Side chains at the interface of a minibinder and ParE

Our target is the plasmid stabilization protein ParE, from Gammaproteobacteria: MKPRYQLTLEAEQDLRGVFRYTLREWGSAQLERYRQALTETLNAIADGEVPRRVVSDNLPGVYVARCQHHFIFYVVPERKPPLVLAVLHERQDLVARLVERFEGY

Our starting design is a minibinder of 77 residues: MSKEEKKRELEEAFSGIVSEYNEAMKKAEEKGASPEAKARLLEWKGIAISIAADFYEEDGLTEEEIIEILDRVRAKQ

Here is the predicted structure of the unmutated complex.
Amino acid sequence: MKPRYQLTLEAEQDLRGVFRYTLREWGSAQLERYRQALTETLNAIADGEVPRRVVSDNLPGVYVARCQHHFIFYVVPERKPPLVLAVLHERQDLVARLVERFEGY
Amino acid sequence: MSKEEKKRELEEAFSGIVSEYNEAMKKAEEKGASPEAKARLLEWKGIAISIAADFYEEDGLTEEEIIEILDRVRAKQ
């Protein structure tokens, strides 16, 4: 089976952090609901069911989508599945995380 | 989620972005950051605000409501 989407190492680390935080603060039931919502959002991105919202003219080809309180940053390489670059919380160091992830992009 | 809850969520998001930016700018100035580095930090703040505003507009907040929320956040900083 070919993956419907791929994640950078950094994006995988983002997701592990999100899952740890969600489990700690809200418990396993909320974690499972969030995992399902994230999977649905990523699959919708892969299926072209999410509008490709441009982040900035300074980040050509980078799009952003939202899942609950997280922004999902991704690119769509020619003839390849979408590649997720970052999953960043709207209220947790968003500016610093954008700089860290996209400075020199 | 009700419109009032969406407004509170956006206000918290804007507050976090602005507060984080203010702290980061203060540290940058203390370290003697170049004008170019400070301009880029301001640019990233603008990007963060725009992303949040766009998605909350999709949730049903009007541009006027979003501007009012941002003005409130700025006035408190």
């Amino acid at each position: 089976m070919k993956p419907r989407y791929q994640l950078t190492l950094e994006a995988e680390q983002d997701l592990r952090g999100v899952f740890r935080y969600t489990l700690r603060e809200w418990g396993s039931a909320q974690l499972e609901r969030y995992r399902q919502a994230l999977t649905e959002t990523l699959n919708a991105i892969a299926d072209g069911e999410v509008p490709r919202r441009v982040v900035s003219d300074n980040l050509p080809g980078v799009y952003v989508a939202r899942c609950q309180h997280h922004f999902i940053f991704y690119v769509v390489p020619e003839r390849k599945p979408p590649l997720v670059l970052a999953v960043l919380h709207e209220r947790q160091d968003l500016v610093a995380r954008l700089v860290e992830r996209f400075e020199g992009y | 989620m009700s419109k009032e809850e969406k407004k509170r969520e956006l206000e918290e998001a804007f507050s976090g972005i602005v507060s984080e930016y203010n702290e980061a700018m203060k540290k940058a100035e203390e370290k003697g950051a170049s004008p170019e580095a400070k301009a880029r930090l301001l640019e990233w703040k603008g990007i963060a605000i725009s992303i949040a505003a766009d998605f909350y507009e999709e949730d049903g907040l009007t541009e006027e409501e979003i501007i009012e929320i941002l003005d409130r956040v700025r006035a408190k900083q």

The site on ParE includes a helix bearing Leu94, Val95, Leu98, Val99 and Phe102, strands bearing Val64, Arg66, Phe71 and Phe73, and loops bearing Arg53, Glu90, Arg91 and Asp93. The binder meets it with its first and second helices. We compare each mutant with the parent sequence, meaning the best design up to that point. All structures and binding effects here are computed rather than measured, and they may be mistaken.

1. Carrying Glu9 to Lys, the binder is predicted to be greatly impaired relative to the parent sequence. Glu9, in the first helix, only grazes the target's His69 and Arg91, but the lysine brings a positive charge close to that arginine. Repulsion is the likely cost, and a new salt bridge from the binder's Arg40 to the target's Glu103 does not make up for it.

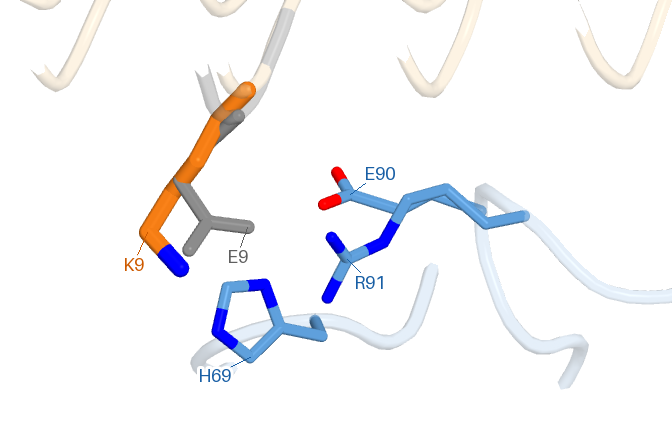
Glu9 to Lys beside His69, Glu90 and Arg91, with the old side chain in gray, the new one in orange and target residues in blue. Dashes in these pictures mark polar contacts in a single prediction; the discussion ignores those that don't recur across predictions.

2. Next come Glu43 to Arg and Glu58 to Phe, both in the second helix, and the computed effect is strongly unfavorable. In the parent, Glu43 hydrogen-bonds to the target's Asn58, and Glu58 forms a salt bridge with its Arg53. The mutant cannot be placed reliably on ParE, so we have no new contacts to read and cannot apportion the loss.

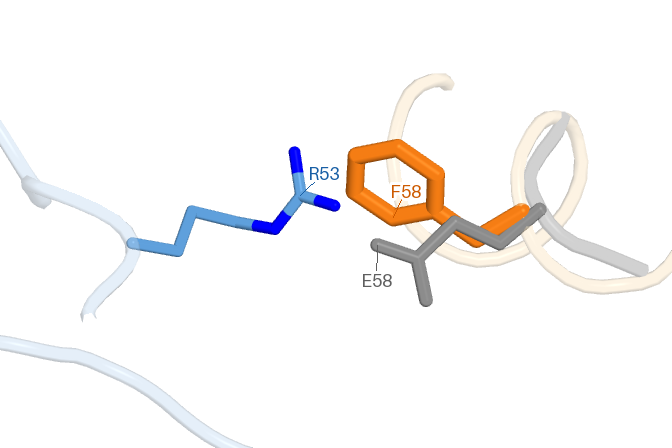
Glu58 to Phe near the target's Arg53, with the mutant laid onto the parent's pose.

3. With Glu20 to Lys, predicted binding goes down. Glu20, in the first helix, rests against the target's Asp93 and Val95 and hydrogen-bonds to the backbone of Leu94, Val95 and Ala96. Lysine removes the like-charge pairing with Asp93, but keeps only its packing on that residue. The backbone bonds probably matter more: a carboxylate suits the exposed amide groups at the start of a helix, and lysine cannot accept their hydrogen bonds.

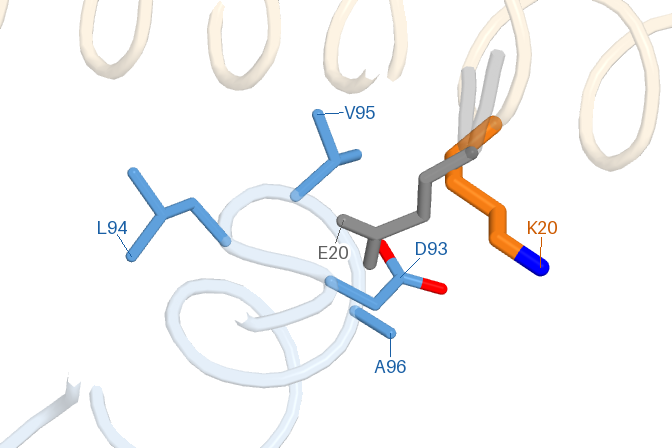
Glu20 to Lys beside the target's Asp93, Leu94, Val95 and Ala96.

4. If we introduce Glu20 to Trp and Ile47 to Tyr, binding is expected to weaken sharply. Tryptophan cannot reproduce the glutamate's backbone bonds, and tyrosine puts a ring where Ile47, in the second helix, lies against the target's Ser56. Crowding is plausible at either position, but no dependable model of the complex emerges to show it.

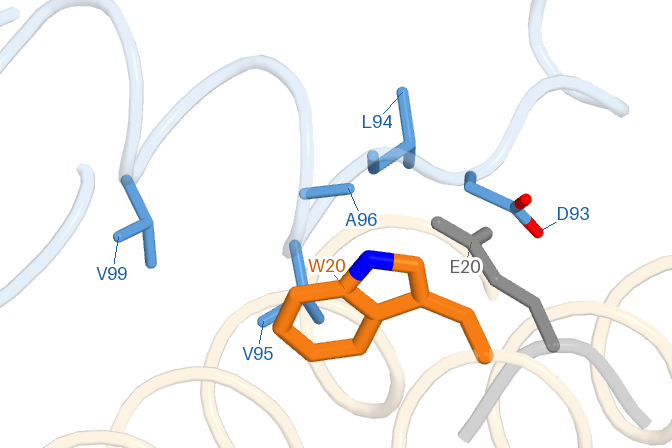
Glu20 to Trp near the target's Asp93 through Ala96, and Val99.

5. The Gly16 to Ala mutant is predicted to bind better. Glycine makes no consistent contact with ParE, whereas alanine's methyl group packs against the target's Arg91. Alanine also favors a helix more than glycine does, so it may both fill a small gap and steady the first helix. This mutant becomes the parent sequence.

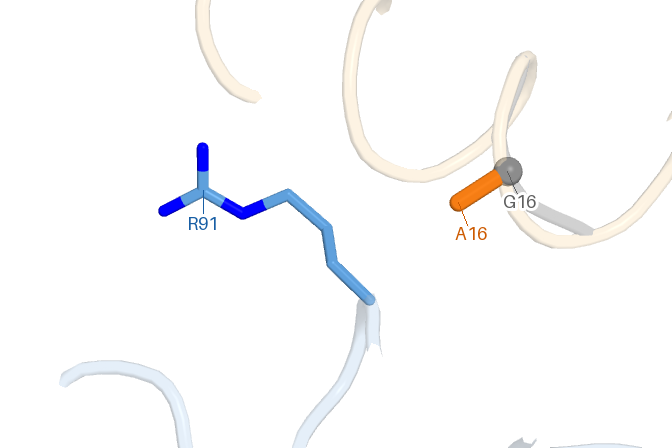
Gly16 to Ala beside the target's Arg91.

6. With Trp44 changed to Met, modelled binding is essentially unchanged. From the second helix, Trp44 covers the target's Leu59, Leu98, Val99 and Phe102; methionine keeps Leu98 and Val99. Its neighbors may compensate, as the binder's Ile47 reaches Leu59, Glu43 packs against Asn58, and Arg40 hydrogen-bonds to the backbone of Phe102. We keep the tryptophan.

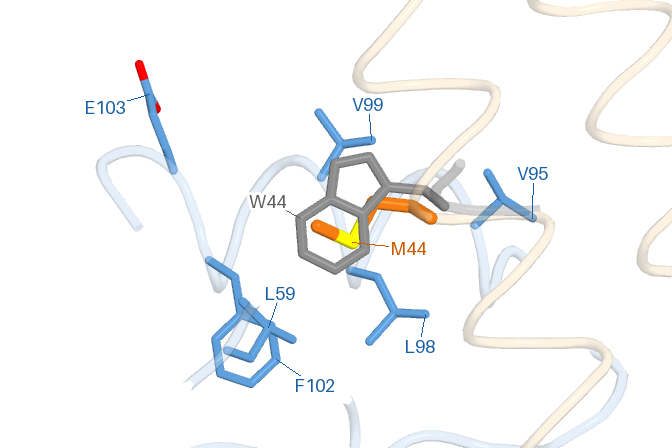
Trp44 to Met among target residues including Leu59, Leu98, Val99 and Phe102.

7. For Ala48 to Tyr together with Asp59 to Leu, the predicted effect is very unfavorable. In the parent, Ala48 sits against the target's Leu94, and Asp59 forms a salt bridge with its Arg66. Tyrosine may be too bulky, and leucine has no charge to offer, but the mutant's placement is uncertain and we cannot separate these explanations.

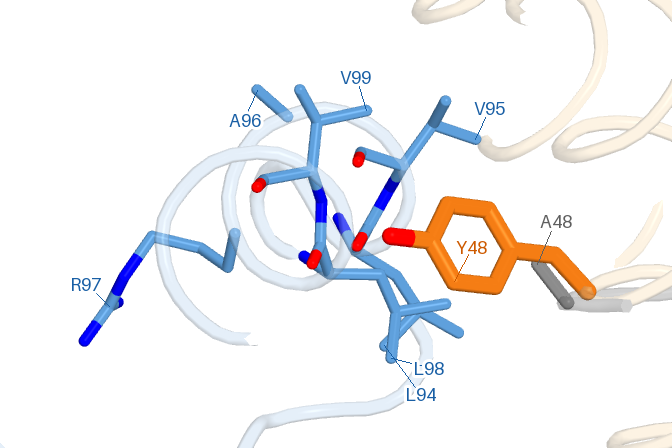
Ala48 to Tyr near the target's Leu94 through Val99, with the mutant laid onto the parent's pose.

8. For Lys45 to Ala, the direction of computed binding is upward. Both side chains merely brush the target's Val95, although the neighboring Trp44 gains contact with the target's Glu103. Perhaps trimming the long lysine lets the second helix settle, but the contacts explain little here. Ala45 joins Ala16 in the parent sequence.

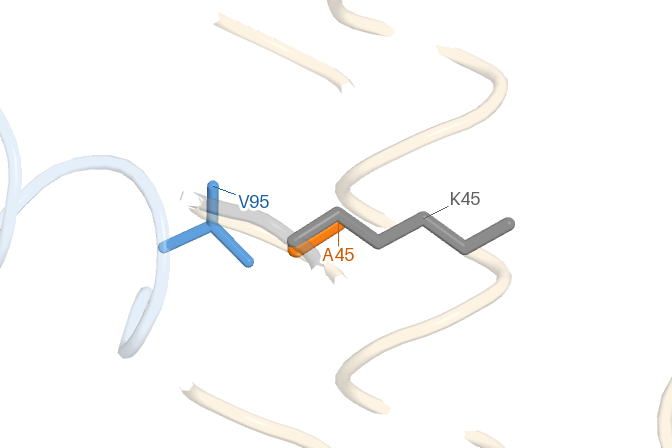
Lys45 to Ala near the target's Val95.

9. If Glu20 to Gln and Trp44 to Met go in together, the prediction is weaker binding. Glutamine hydrogen-bonds to the backbone of the target's Arg91 and Leu94, giving up Val95 and Ala96, while methionine covers less of the hydrophobic patch. The binder's Glu9 also loses a salt bridge to Arg91. Since Met44 was tolerated in an earlier parent, we suspect the glutamine.

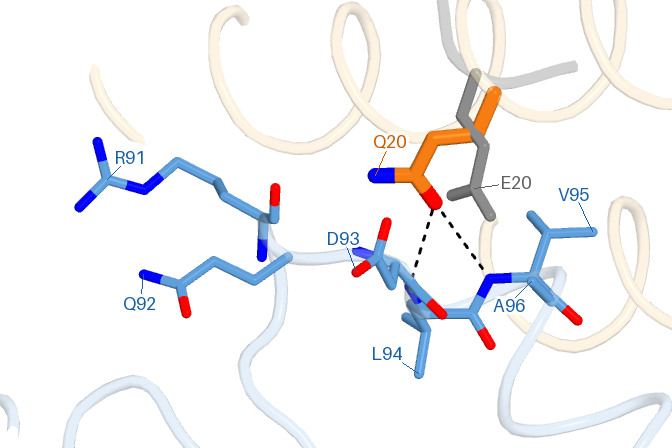
Glu20 to Gln beside the target's Arg91 through Ala96.

10. The single Trp44 to Met mutant of the current parent is predicted to bind about as well. Methionine touches the target's Leu59, Leu98 and Val99, but not Phe102 or Glu103, and the binder's Arg40, Glu43 and Ile47 again add contacts. This strengthens the case that Gln20 accounts for the preceding loss. The parent stands.

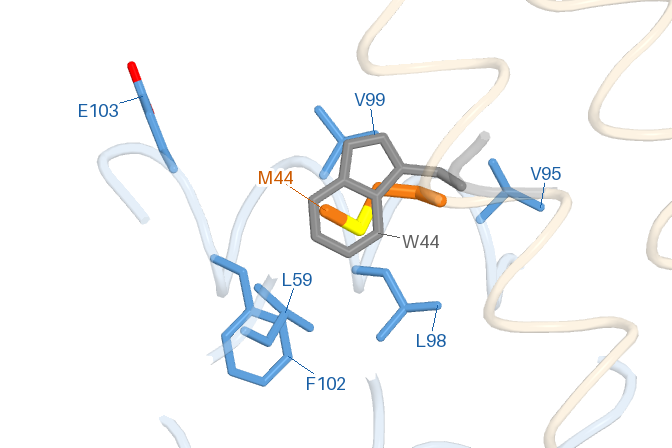
Trp44 to Met near target residues including Leu59, Leu98, Val99 and Glu103.

11. Carrying Asp54 to Gly, the binder is about level with the parent in predicted binding. Asp54, in the second helix, packs against the target's Arg53; glycine hydrogen-bonds to it through the backbone instead. The binder's Ile51 gains the target's Val64, while Glu9 loses its salt bridge to Arg91. These changes may roughly cancel, and we do not adopt the mutant.

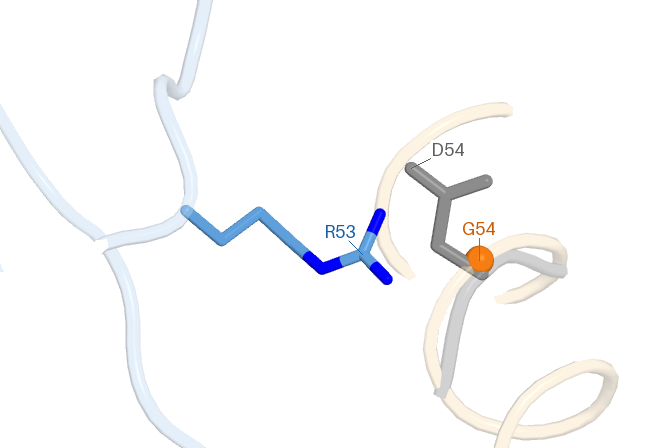
Asp54 to Gly beside the target's Arg53.

12. Now take Glu20 to Ser with Phe55 to Val, whose modelled effect is strongly unfavorable. Serine hydrogen-bonds to the target's Asp93 and retains the backbone bonds to Val95 and Ala96, but not Leu94. Phe55, in the second helix, spreads over the target's Arg53, Val64, Ala65, Arg66 and Phe71; valine reaches only Arg66 and Phe71. Both positions give something up, so either could contribute.

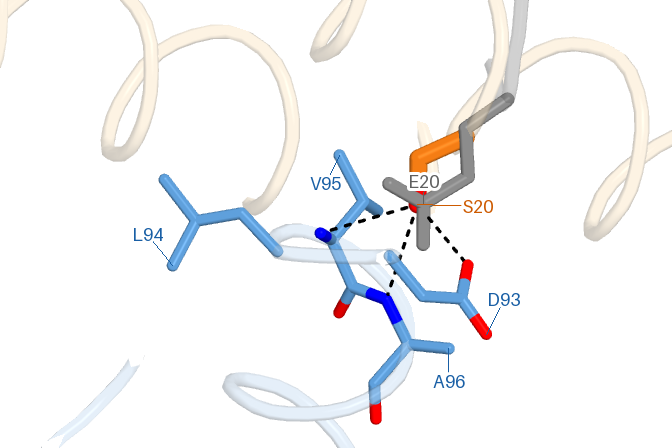
Glu20 to Ser beside the target's Asp93, Leu94, Val95 and Ala96.

13. With Ala13 to Thr and Asp54 to Gly, predicted binding goes up. In the first helix, threonine keeps alanine's packing against the target's Glu90 and adds hydrogen bonds to Glu90 and Arg91, as suits a small hydroxyl-bearing residue facing a polar loop. Gly54 hardly touches the target's Arg53. Because it was neutral alone, threonine is the likelier source of the gain, though the two may cooperate. Both enter the parent sequence.

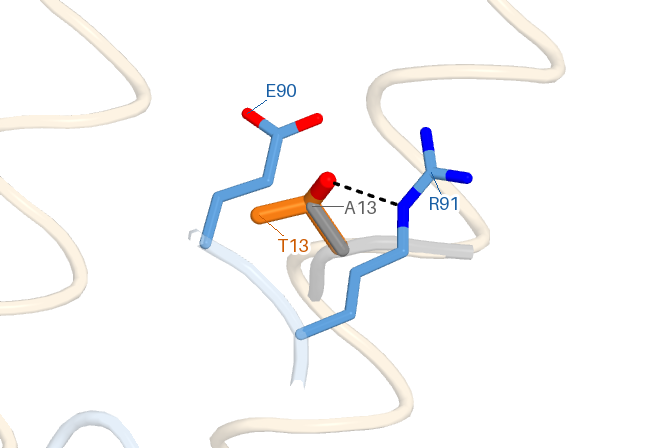
Ala13 to Thr beside the target's Glu90 and Arg91.

14. If we combine Glu20 to Gln with Phe55 to Val, binding is expected to fall steeply. Glutamine again loses the backbone bonds to the target's Val95 and Ala96, and valine again leaves Arg53, Val64 and Ala65. The binder's Ile51 picks up the target's Val55 and Leu98, evidently too little to compensate. The drop exceeds that of the earlier Gln20 mutant, which hints that the missing ring adds to the cost.

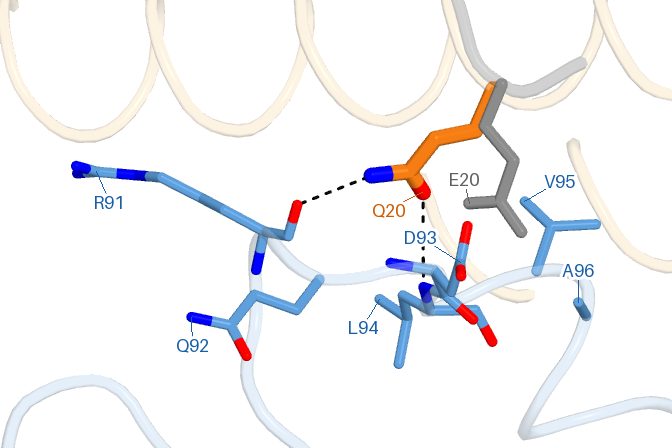
Glu20 to Gln near the target's Arg91, Asp93, Leu94, Val95 and Ala96.

15. The Trp44 to Met mutant, made now in the Thr13 and Gly54 background, is computed to bind about as well as its parent. Methionine holds the target's Leu98 and Val99, while the binder's Arg40 and Glu43 gain contacts with Phe102 and Asn58, respectively. A flexible hydrophobic side chain seems sufficient here, but offers no reason to replace tryptophan.

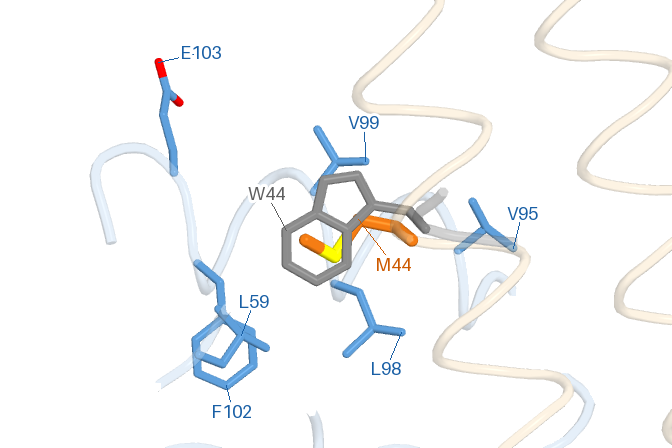
Trp44 to Met near target residues including Val95, Leu98, Val99 and Phe102.

16. Carrying Glu9 to Thr and Trp44 to Asn, the binder is predicted to be severely impaired. Threonine gives up the salt bridge and backbone hydrogen bond that Glu9 makes with the target's Arg91, and the binder's Glu12 and Thr13 also lose contacts there. Asparagine, short and polar, reaches only the target's Val95, abandoning the patch around Leu98. Either change could be costly, and we cannot divide the effect.

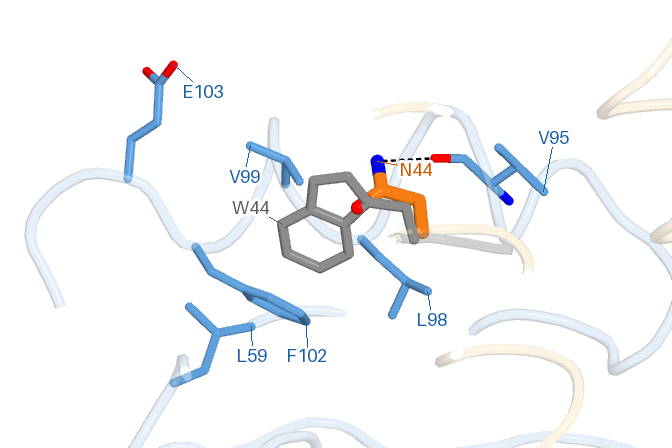
Trp44 to Asn near target residues including Leu59, Val95, Leu98, Val99 and Phe102.

17. For Phe55 to Gln, the computed effect is heavily unfavorable. We cannot tell with any confidence how this mutant would sit on ParE. The substitution stands alone, however, so it establishes the position's importance in these models. Presumably a polar amide cannot replace a broad ring lying against the target's Val64, Ala65, Phe71 and the flanking arginines.

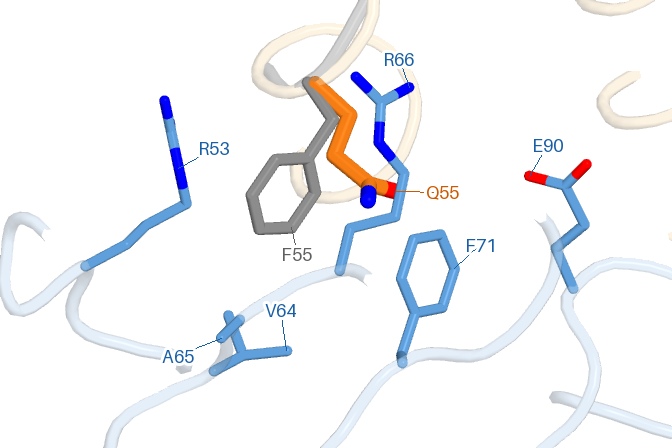
Phe55 to Gln near the target's Arg53, Val64, Arg66 and Phe71, with the mutant laid onto the parent's pose.

18. With Asp59 to Arg, predicted binding moves sharply downward. The salt bridge to the target's Arg66 becomes an encounter between positive charges. Farther away, the binder's Thr13 and Tyr56 lose hydrogen bonds to the target's Glu90, and Glu9 loses its backbone bond to Arg91, suggesting that the repulsion shifts the wider interface.

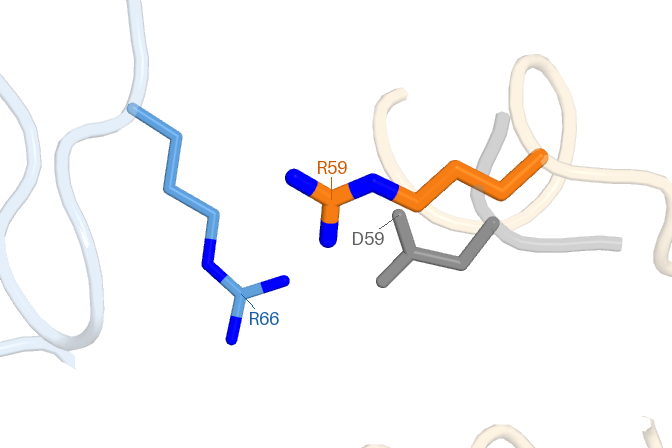
Asp59 to Arg beside the target's Arg66.

19. If Glu58 to Asp is introduced, binding is expected to stay about the same. The shorter acid still forms the salt bridge with the target's Arg53, so this contact appears to tolerate either length. The parent keeps Glu58.

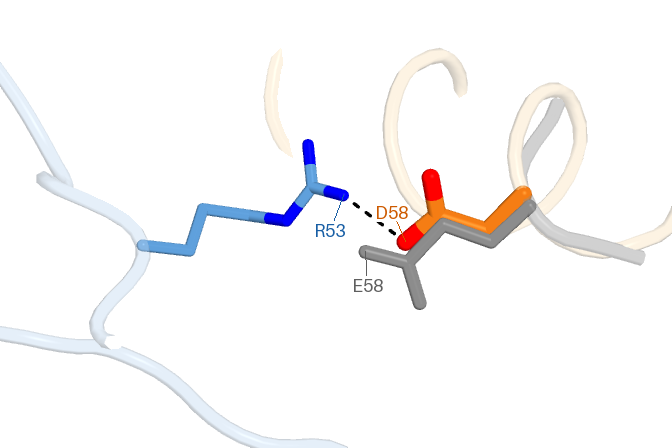
Glu58 to Asp beside the target's Arg53.

The best design overall is mutant 13, which carries Ala13 to Thr, Gly16 to Ala, Lys45 to Ala and Asp54 to Gly. It is predicted to bind far better than the starting design, and its interface is modelled with confidence.

Its sequence is: MSKEEKKRELEETFSAIVSEYNEAMKKAEEKGASPEAKARLLEWAGIAISIAAGFYEEDGLTEEEIIEILDRVRAKQ

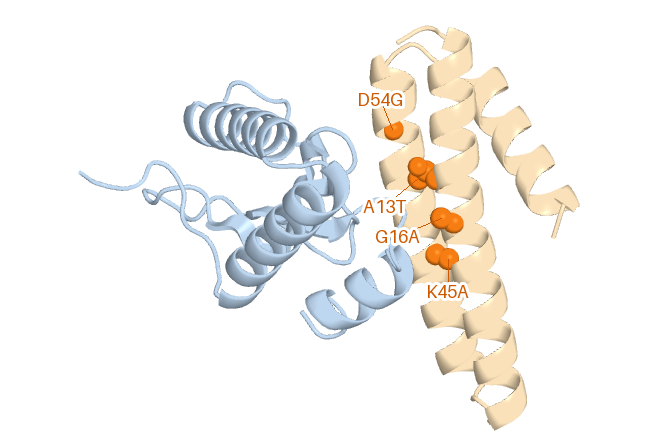
The final complex, with ParE in pale blue, the binder in pale orange and side chains that differ from the start as orange spheres.

So what does ParE want from a binder? The predictions favor a hydrophobic core on the second helix. Phe55 lies across the target's Val64, Ala65 and Phe71, and position 44 covers Leu98 and Val99 with either tryptophan or methionine. The binder's Ile51 adds packing against Val64, Phe71 and Phe73, and Ile17 and Ala48 meet Leu94, although their individual contributions are untested.

Around that core, the predictions favor acids facing the target's arginines: Glu9 and Glu12 at Arg91, either acid at position 58 for Arg53, and Asp59 at Arg66. They favor Glu20 for its hydrogen bonds to the backbone of Leu94 through Ala96, despite the nearby Asp93. The computed gains come with small residues: alanine at 16 and 45, and threonine at 13 facing Glu90 and Arg91, accompanied by glycine at 54.

What the predictions disfavor most clearly is positive charge at binder positions 9, 20 or 59, and glutamine in place of Phe55. Valine at 55, asparagine at 44 and large aromatics at 20, 47, 48 or 58 also call for caution, though we see each only alongside another substitution.